Designing a minibinder against platelet-activating factor acetylhydrolase IB subunit alpha1

This site on platelet-activating factor acetylhydrolase IB subunit alpha1 poses a problem of mixed chemistry. Leucines and aromatic rings lie among acidic, basic and other polar side chains, mostly on loops, so a binder has to cover nonpolar surface while accommodating groups that are costly to take out of water.

The target sequence was: MSSGDSNPAATPTPGVDTQGDGRWMSLHNHFVSNSKDKEPDVLFVGDSLVQLLHQFEVWRDLFSPLHALNFGVEGDATQHVLWRLSNGELDHISPKVVVLWVGTNNHGHTAEQICGGIMAIVQLIKDKLPKAYTLVLGVLPRGKMPNSLRERNAQVNKLVQEAVSSLPHTSLLNVDPGFVHSDGSISHQDLYDYLHLTPQGYQAVCQPLHAHLKSLLEKQAEN

The starting design, a 65-residue minibinder, was: QEERIRRIARRALAELNREEGADRQLDPDEQAAVRFGVRILSGGRPLTDAELFDLILKILRNIFQ

Computed backbone of the complex, before any changes:
């Protein structure tokens, strides 16, 4: 497992706004401000897979009734999520469950580095929200046909599963419903650009996720 | 809008092919993916040609990654 000192994926880093319009920081500041008026039971944090989820009916149907809040930011890697959560996004809320979905955008990082980044985020959540359950979602396969990013993403999931197995109130859920077909292909009907989910793809991911979240929330209510 | 997306996608694909030394073409499924991605990622808002070019290039990089 990579050390945090030498791992760029585990070093809190603000996102870069190459267009110069301040969009990344503005969205972060909006999340901080918005959190002051909310009492979510569930917090979703991650990249575009989390952000785009909010645009589809599945969010309104499955997650709004659970009082879920969405802190997805397009393009974020583990270090960017780590920065945002270190810089105010968790300061005014006490969700019962935090859903973390990040890692596919860690360009140039090894699976070990990405796992280290994810685990740094998990530790930050435990430090700031000691009563919350942290649910890490597995990183999905990507690409039309077999490729090295699928291998990397699968290895990330294996490493994270090993790392969280000894932690209380933490687990990994593999949300891949079998997007890779027997011929090695991913269908654009599930992932329209072989990275981002369609409404059909979100339905397949989110139905078992919703059932799992309800179970976790019921267990928290018993405590 | 579909014709505009097709024209700009052709330009974006040509640029990506030049950057990577490739000679790719989009199949019908990939063409549909570009149209869908533009609709979702733009949120239905009007885009300039430059914004649309940048958005389509992003989609194409994912398709061929």
């Amino acid at each position: 497992m990579s050390s945090g000192d030498s791992n760029p994926a585990a070093t809190p880093t603000p996102g870069v706004d190459t267009q110069g319009d301040g969009r990344w920081m503005s969205l972060h500041n909006h999340f901080v401000s918005n959190s002051k008026d909310k009492e979510p039971d569930v917090l979703f944090v991650g990249d575009s897979l989390v952000q785009l989820l909010h645009q589809f009916e599945v969010w309104r149907d499955l997650f709004s009734p659970l009082h879920a809040l969405n802190f997805g930011v397009e393009g974020d890697a583990t270090q960017h999520v780590l920065w945002r959560l270190s810089n105010g996004e968790l300061d005014h809320i006490s969700p019962k469950v935090v859903v973390l979905w990040v890692g596919t955008n860690n360009h140039g990082h090894t699976a070990e580095q990405i796992c280290g980044g994810i685990m740094a985020i998990v530790q930050l959540i435990k430090d700031k929200l000691p009563k919350a359950y942290t649910l890490v979602l597995g990183v999905l396969p990507r690409g039309k046909m077999p490729n090295s990013l699928r291998e990397r993403n699968a290895q990330v999931n294996k490493l994270v599963q090993e790392a969280v197995s000894s932690l209380p109130h933490t687990s990994l859920l593999n949300v891949d419903p079998g997007f890779v077909h027997s011929d090695g292909s991913i269908s654009h009907q599930d992932l329209y650009d072989y990275l981002h989910l369609t409404p059909q793809g979100y339905q397949a991911v989110c139905q078992p996720l919703h059932a799992h979240l309800k179970s976790l929330l019921e267990k928290q209510a018993e405590n | 809008q579909e014709e505009r997306i097709r024209r700009i996608a052709r330009r974006a694909l040509a640029e990506l092919n030049r950057e990577e030394g490739a000679d790719r073409q989009l199949d019908p499924d990939e063409q549909a993916a570009v149209r869908f991605g533009v609709r979702i990622l733009s949120g239905g808002r009007p885009l300039t040609d430059a914004e649309l070019f940048d958005l389509i290039l992003k989609i194409l990089r994912n398709i061929f990654q």

Nothing here was measured; every structure and outcome is a computed prediction.

In the starting model, the binder's second helix set Asp29 against target His188, Ala33 and Phe36 against target Tyr192, and Ile40 and Leu41 against target Leu52. Its third helix reached target Glu74, Asp193 and Leu195. Each step was compared with the best design so far, called the reference, which was initially the starting design.

Step 1 was L41Y, and its predicted effect on affinity was detrimental. Binder Leu41 had rested against target Leu52, whereas the tyrosine only grazed target Glu74. Losing a well-matched aliphatic contact probably cost more than a new contact between binder Ile40 and target Tyr192 returned.

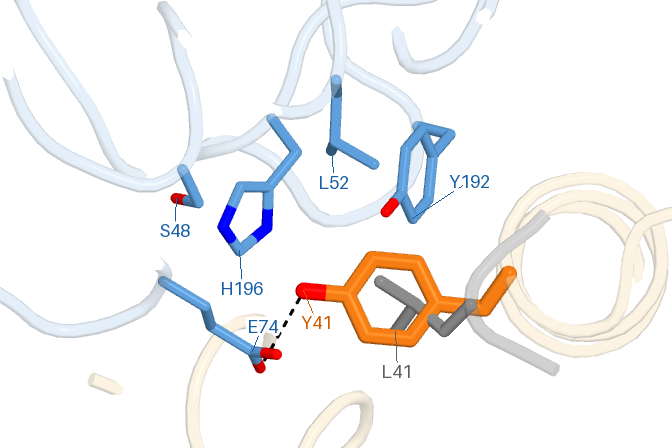
L41Y is shown with the old side chain in gray, the new one in orange, and target residues including Leu52, Glu74 and Tyr192 in blue. Here and below, any dashes link polar atoms that lie close in one sampled model; only those that persist from model to model count as bonds in the text.

When I63M was introduced in step 2, predicted binding was essentially unchanged. Both side chains lay against target Asp193 from the third helix, so one nonpolar residue apparently stood in for another. The hydrogen bond from binder Asp29 to target His188 disappeared without evident cost. A tie did not replace the reference.

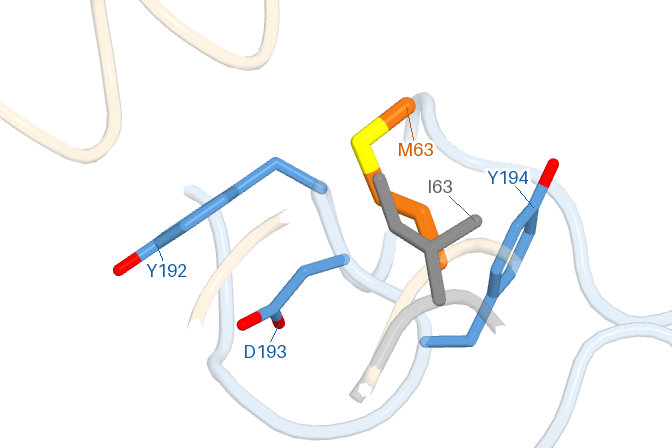
I63M is shown beside target Tyr192, Asp193 and Tyr194.

With E19Q in step 3, binding was expected to stay level with the reference. This first-helix position had no lasting contact with the target in either form, which probably explains why removing its charge mattered little.

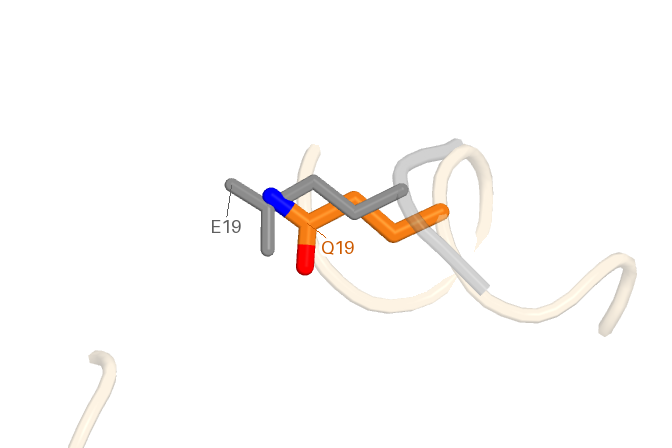
E19Q is shown with no target residue near enough to draw.

Step 4 was D27E, with no effect on affinity expected. The substitution kept the charge and lengthened this binder loop residue by one methylene, but neither version engaged the target consistently.

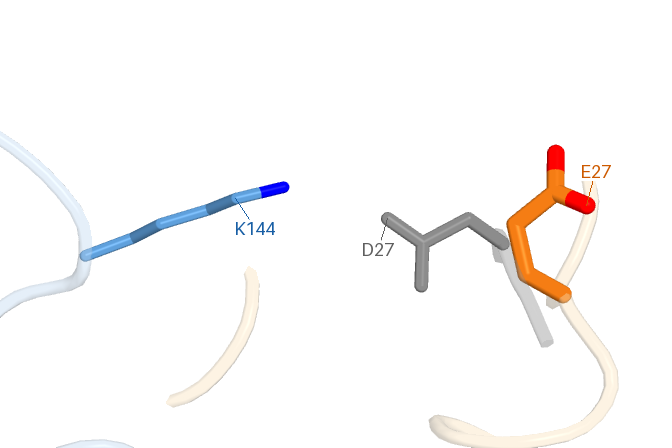
D27E is shown with target Lys144.

When D27S, I59A and I63W were introduced together in step 5, predicted binding was greatly weakened. Binder Ile59 had brushed target Asp193 and Ile63 had packed against it, but the variant could not be placed reliably on the target. Trimming one third-helix side chain while enlarging its neighbour may have spoiled the fit, although none of the three substitutions could be blamed individually.

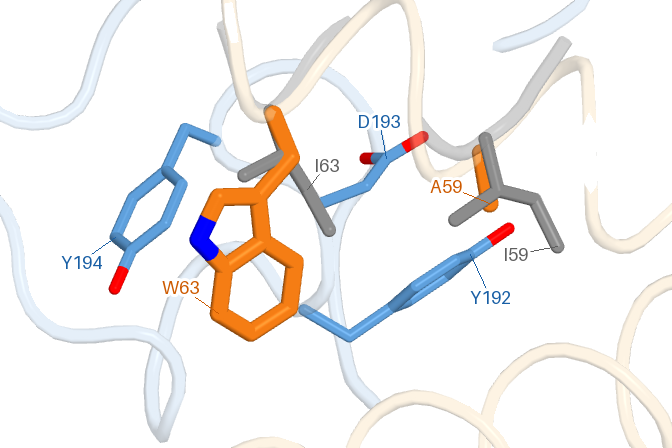
I63W and I59A are shown with target Tyr192, Asp193 and Tyr194.

For Q65E in step 6, binding was expected to match the reference. The binder's terminal residue exchanged a hydrogen bond with target Arg142 for a salt bridge. Meanwhile, binder Lys58 lost its salt bridge to target Glu74, and binder Asp29 its hydrogen bond to target His188, so gains and losses may have cancelled.

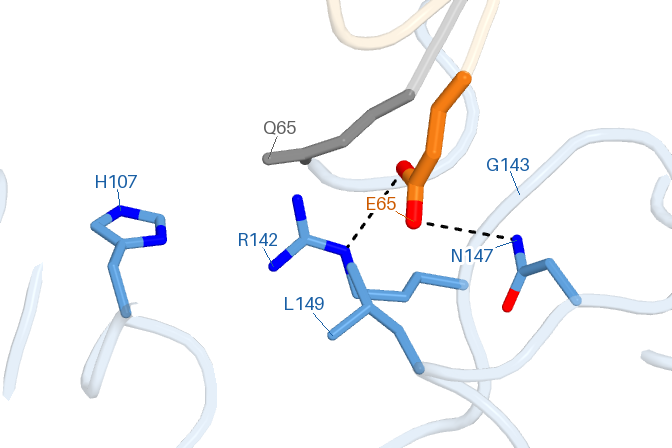
Q65E is shown among target residues including Arg142, Asn147 and Leu149.

Step 7, I59V, had no predicted effect on affinity. Valine, like isoleucine, only skimmed target Asp193. The binder shifted, bringing its Ala32 and Ala33 against target His188 in place of its Asp29, and its Ile40 against target Tyr192. This seemed to be an even trade.

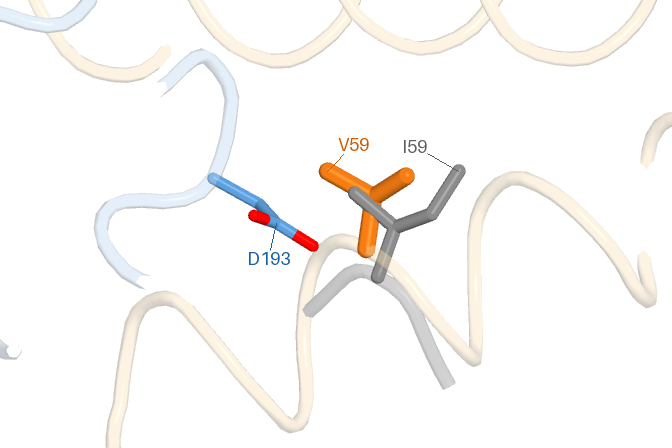
I59V is shown next to target Asp193.

Introducing I63E in step 8 sharply weakened modelled binding. The glutamate still lay against target Asp193, as isoleucine had, so the likely cause was crowding of two negative charges. Binder Asp29 also lost its hydrogen bond to target His188, but earlier steps had tolerated that loss.

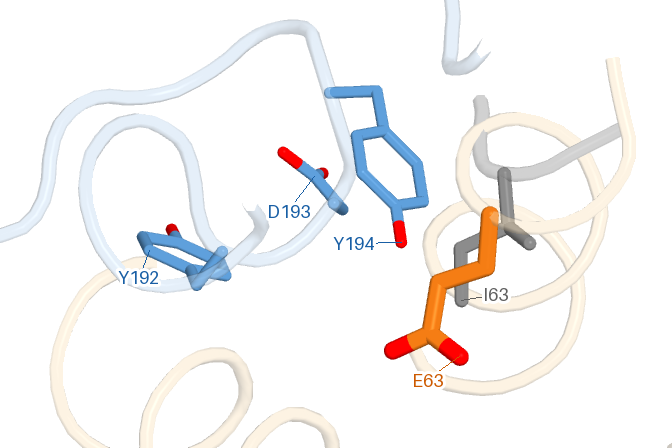
I63E is shown with target Tyr192, Asp193 and Tyr194.

With I40Y in step 9, binding was expected to decrease relative to the reference. Binder Ile40 had touched target Leu52 and Phe56. Tyrosine kept Phe56 but traded Leu52 for target Pro199, and the hydrogen bond from binder Asp29 was again absent. A branched aliphatic side chain apparently fitted this nonpolar patch better than a long, flat phenol.

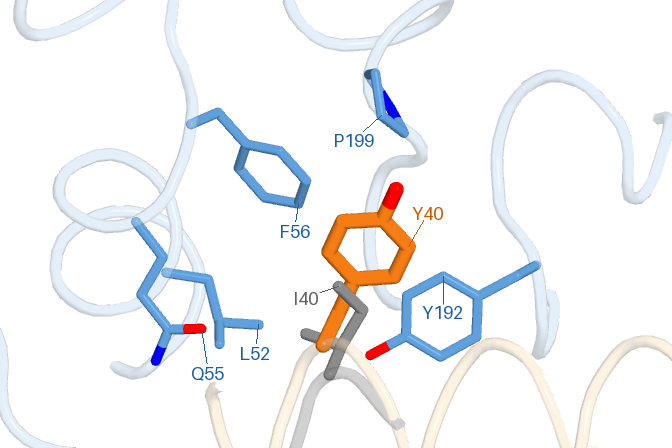
I40Y is shown with target residues including Leu52, Phe56 and Pro199.

Step 10 was I63D, and its computed effect on affinity was strongly detrimental. Where isoleucine had packed against target Asp193, there was now no dependable arrangement to inspect. Taken with the glutamate and methionine results, this suggested that an acid was poorly tolerated beside the target's carboxylate.

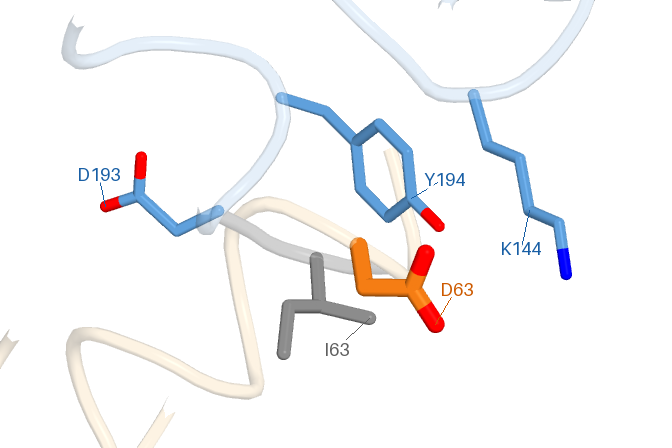
I63D is shown with target Lys144, Asp193 and Tyr194.

When G37K was introduced in step 11, predicted binding was much weaker. Binder Gly37, in the second helix, had lightly touched target Tyr192, and the lysine variant yielded no trustworthy complex. There was plausibly too little room for a long, charged side chain so near the ring.

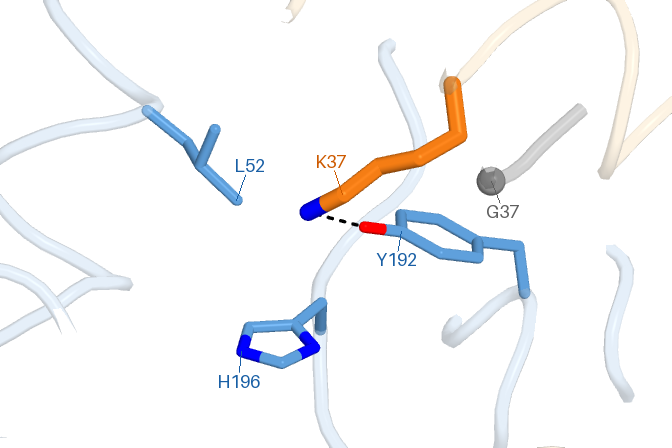
G37K is shown with target Leu52, Tyr192 and His196.

Step 12 combined R11E, F36D and I40D, and binding was expected to fall below the reference. Binder position 11 made no stable contact before or after. Binder Phe36 had covered target Tyr192, Thr198 and Pro199, of which Asp36 kept only Tyr192. Binder Asp40 left target Leu52, kept Phe56 and hydrogen-bonded to Tyr192. Replacing nonpolar packing with short acids probably outweighed that bond and the packing gained nearby, although the substitutions were not separated.

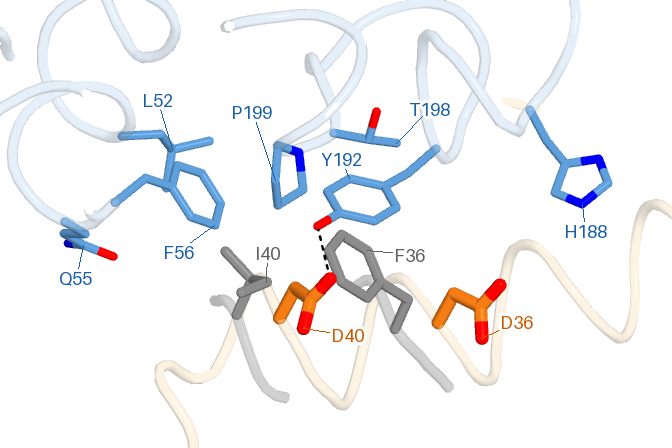
I40D and F36D are shown with target residues including Leu52, Phe56, Tyr192 and Thr198.

Step 13 was G44I, and its predicted effect on affinity was beneficial. Glycine had offered no steady contact, whereas isoleucine reached from the second helix to target Gln55 and Phe56. The binder also shifted: its Ala33 met target His188 and Tyr194, its Phe36 moved from target Tyr192 to His188, and its Asp29 left His188. The gain plausibly came from covering more surface, perhaps helped by the new seating. This variant became the reference.

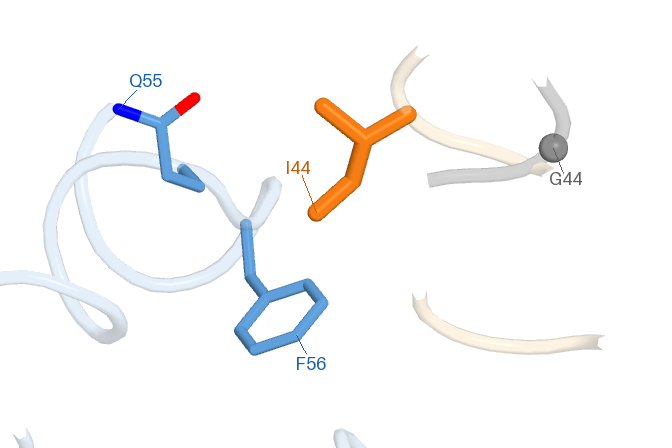
G44I is shown with target Gln55 and Phe56, with the old binder laid onto the new pose.

When A33I, G37S and I44V were introduced into that reference in step 14, predicted binding was greatly weakened. Binder Ile33 kept target His188 but exchanged Tyr194 for Asp193, binder Ser37 pressed on target Tyr192, and binder Val44 no longer reached target Gln55 or Phe56. The binder moved, losing the salt bridges that its Asp27 and Glu30 made to target Lys144 in the reference, along with the contact between its Phe36 and target Thr198. Extra bulk at 33 and 37 and shorter reach at 44 could each have contributed.

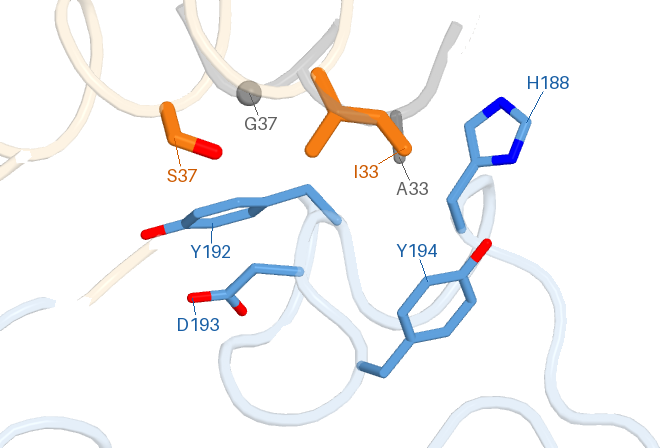
A33I and G37S are shown with target His188, Tyr192, Asp193 and Tyr194.

With F36H in step 15, binding was expected to increase relative to the reference. Histidine preserved the phenylalanine's packing against target His188, Gln189 and Thr198 and added hydrogen bonding to His188, including its backbone. Binder Ala32 also settled against that residue. A ring with polar nitrogens seemed better suited to these polar surroundings, and F36H was carried forward alongside G44I.

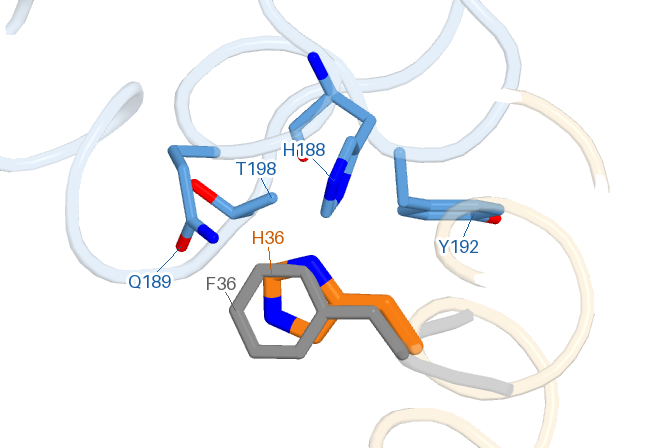
F36H is shown with target His188, Gln189, Tyr192 and Thr198.

Step 16 combined E20R, A32G and L55E, and the computed effect on affinity was beneficial. Binder position 20 still had no steady contact, Gly32 only grazed target His188 where alanine had packed, and position 55, previously uninvolved, now put a negative charge near target Glu74. These local changes do not explain the gain. Elsewhere, binder Asp29 gained packing against target Lys144 and a hydrogen bond to Tyr194, and binder Gln65 bonded to target Asn147, while binder Leu41 lost contact with target Tyr192. The new polar contacts may have helped, but no single substitution could be credited. All three entered the reference.

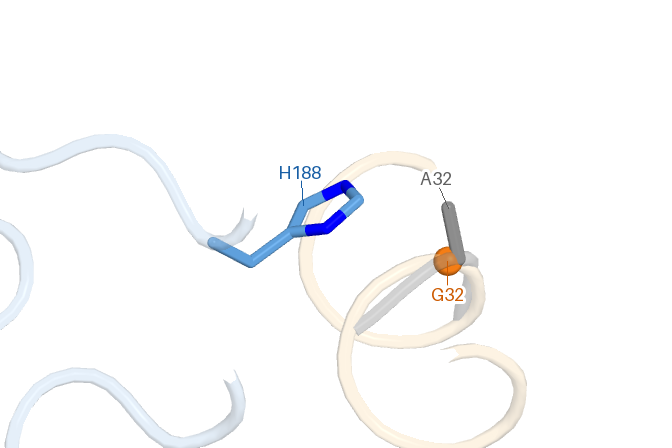
A32G is shown beside target His188.

When G32Q was introduced in step 17, predicted binding was left essentially unchanged. Glutamine packed against and hydrogen-bonded to target His188, which glycine had hardly reached. However, binder His36 lost its packing there, and binder Asp29 lost its contacts with target Lys144 and Tyr194. The new interactions apparently just offset the lost ones, and Gly32 stayed.

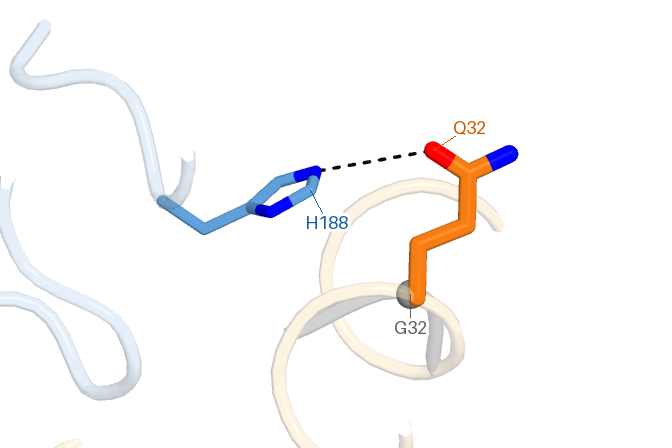
G32Q is shown beside target His188.

The best design overall came from step 16 and carried E20R, A32G, F36H, G44I and L55E. It was predicted to bind far better than the start, with a confidently modelled interface.

Its sequence was: QEERIRRIARRALAELNRERGADRQLDPDEQGAVRHGVRILSGIRPLTDAELFDEILKILRNIFQ

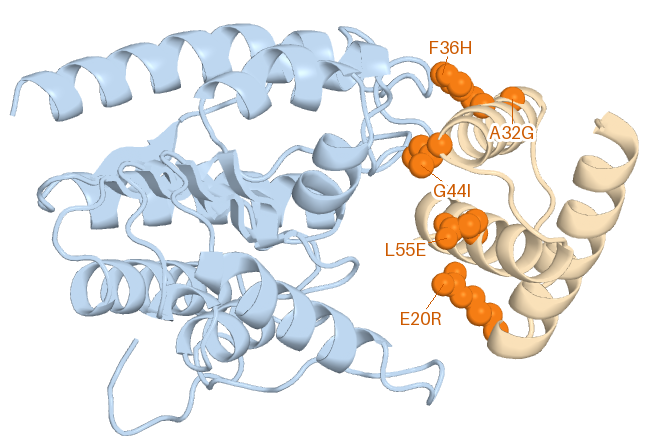
The whole final complex is shown with the target in pale blue, the binder in pale orange, and side chains that differ from the start as orange spheres.

The predictions favored an interface carried by the binder's second and third helices. On the second, they favored Ile40 against target Phe56, Tyr192, Thr198 and Pro199, Ile44 against target Gln55 and Phe56, and a hydrogen-bonding ring, His36, beside target His188. Small residues were retained at binder positions 33 and 37, although 33 was never tested alone. On the third helix, position 63 favored a nonpolar side chain, isoleucine or methionine, against target Asp193.

Polar contacts surrounded this core in the best model. Binder Asp27 and Glu30 paired with target Lys144 and binder Lys58 with target Glu74, while binder Asp29, Asn62 and Gln65 hydrogen-bonded to target Tyr194, Asp193 and Arg142, respectively. Their individual worth was not established, and a new salt bridge or hydrogen bond brought no predicted gain at 65 or 32, where other contacts gave way. Among single substitutions, the predictions argued most strongly against an acid at binder position 63 or lysine at 37, and also against tyrosine at 40 or 41. They likewise disfavored the combinations that put aspartates at 36 and 40, paired Ala59 with Trp63, or enlarged 33 and 37 while shortening 44.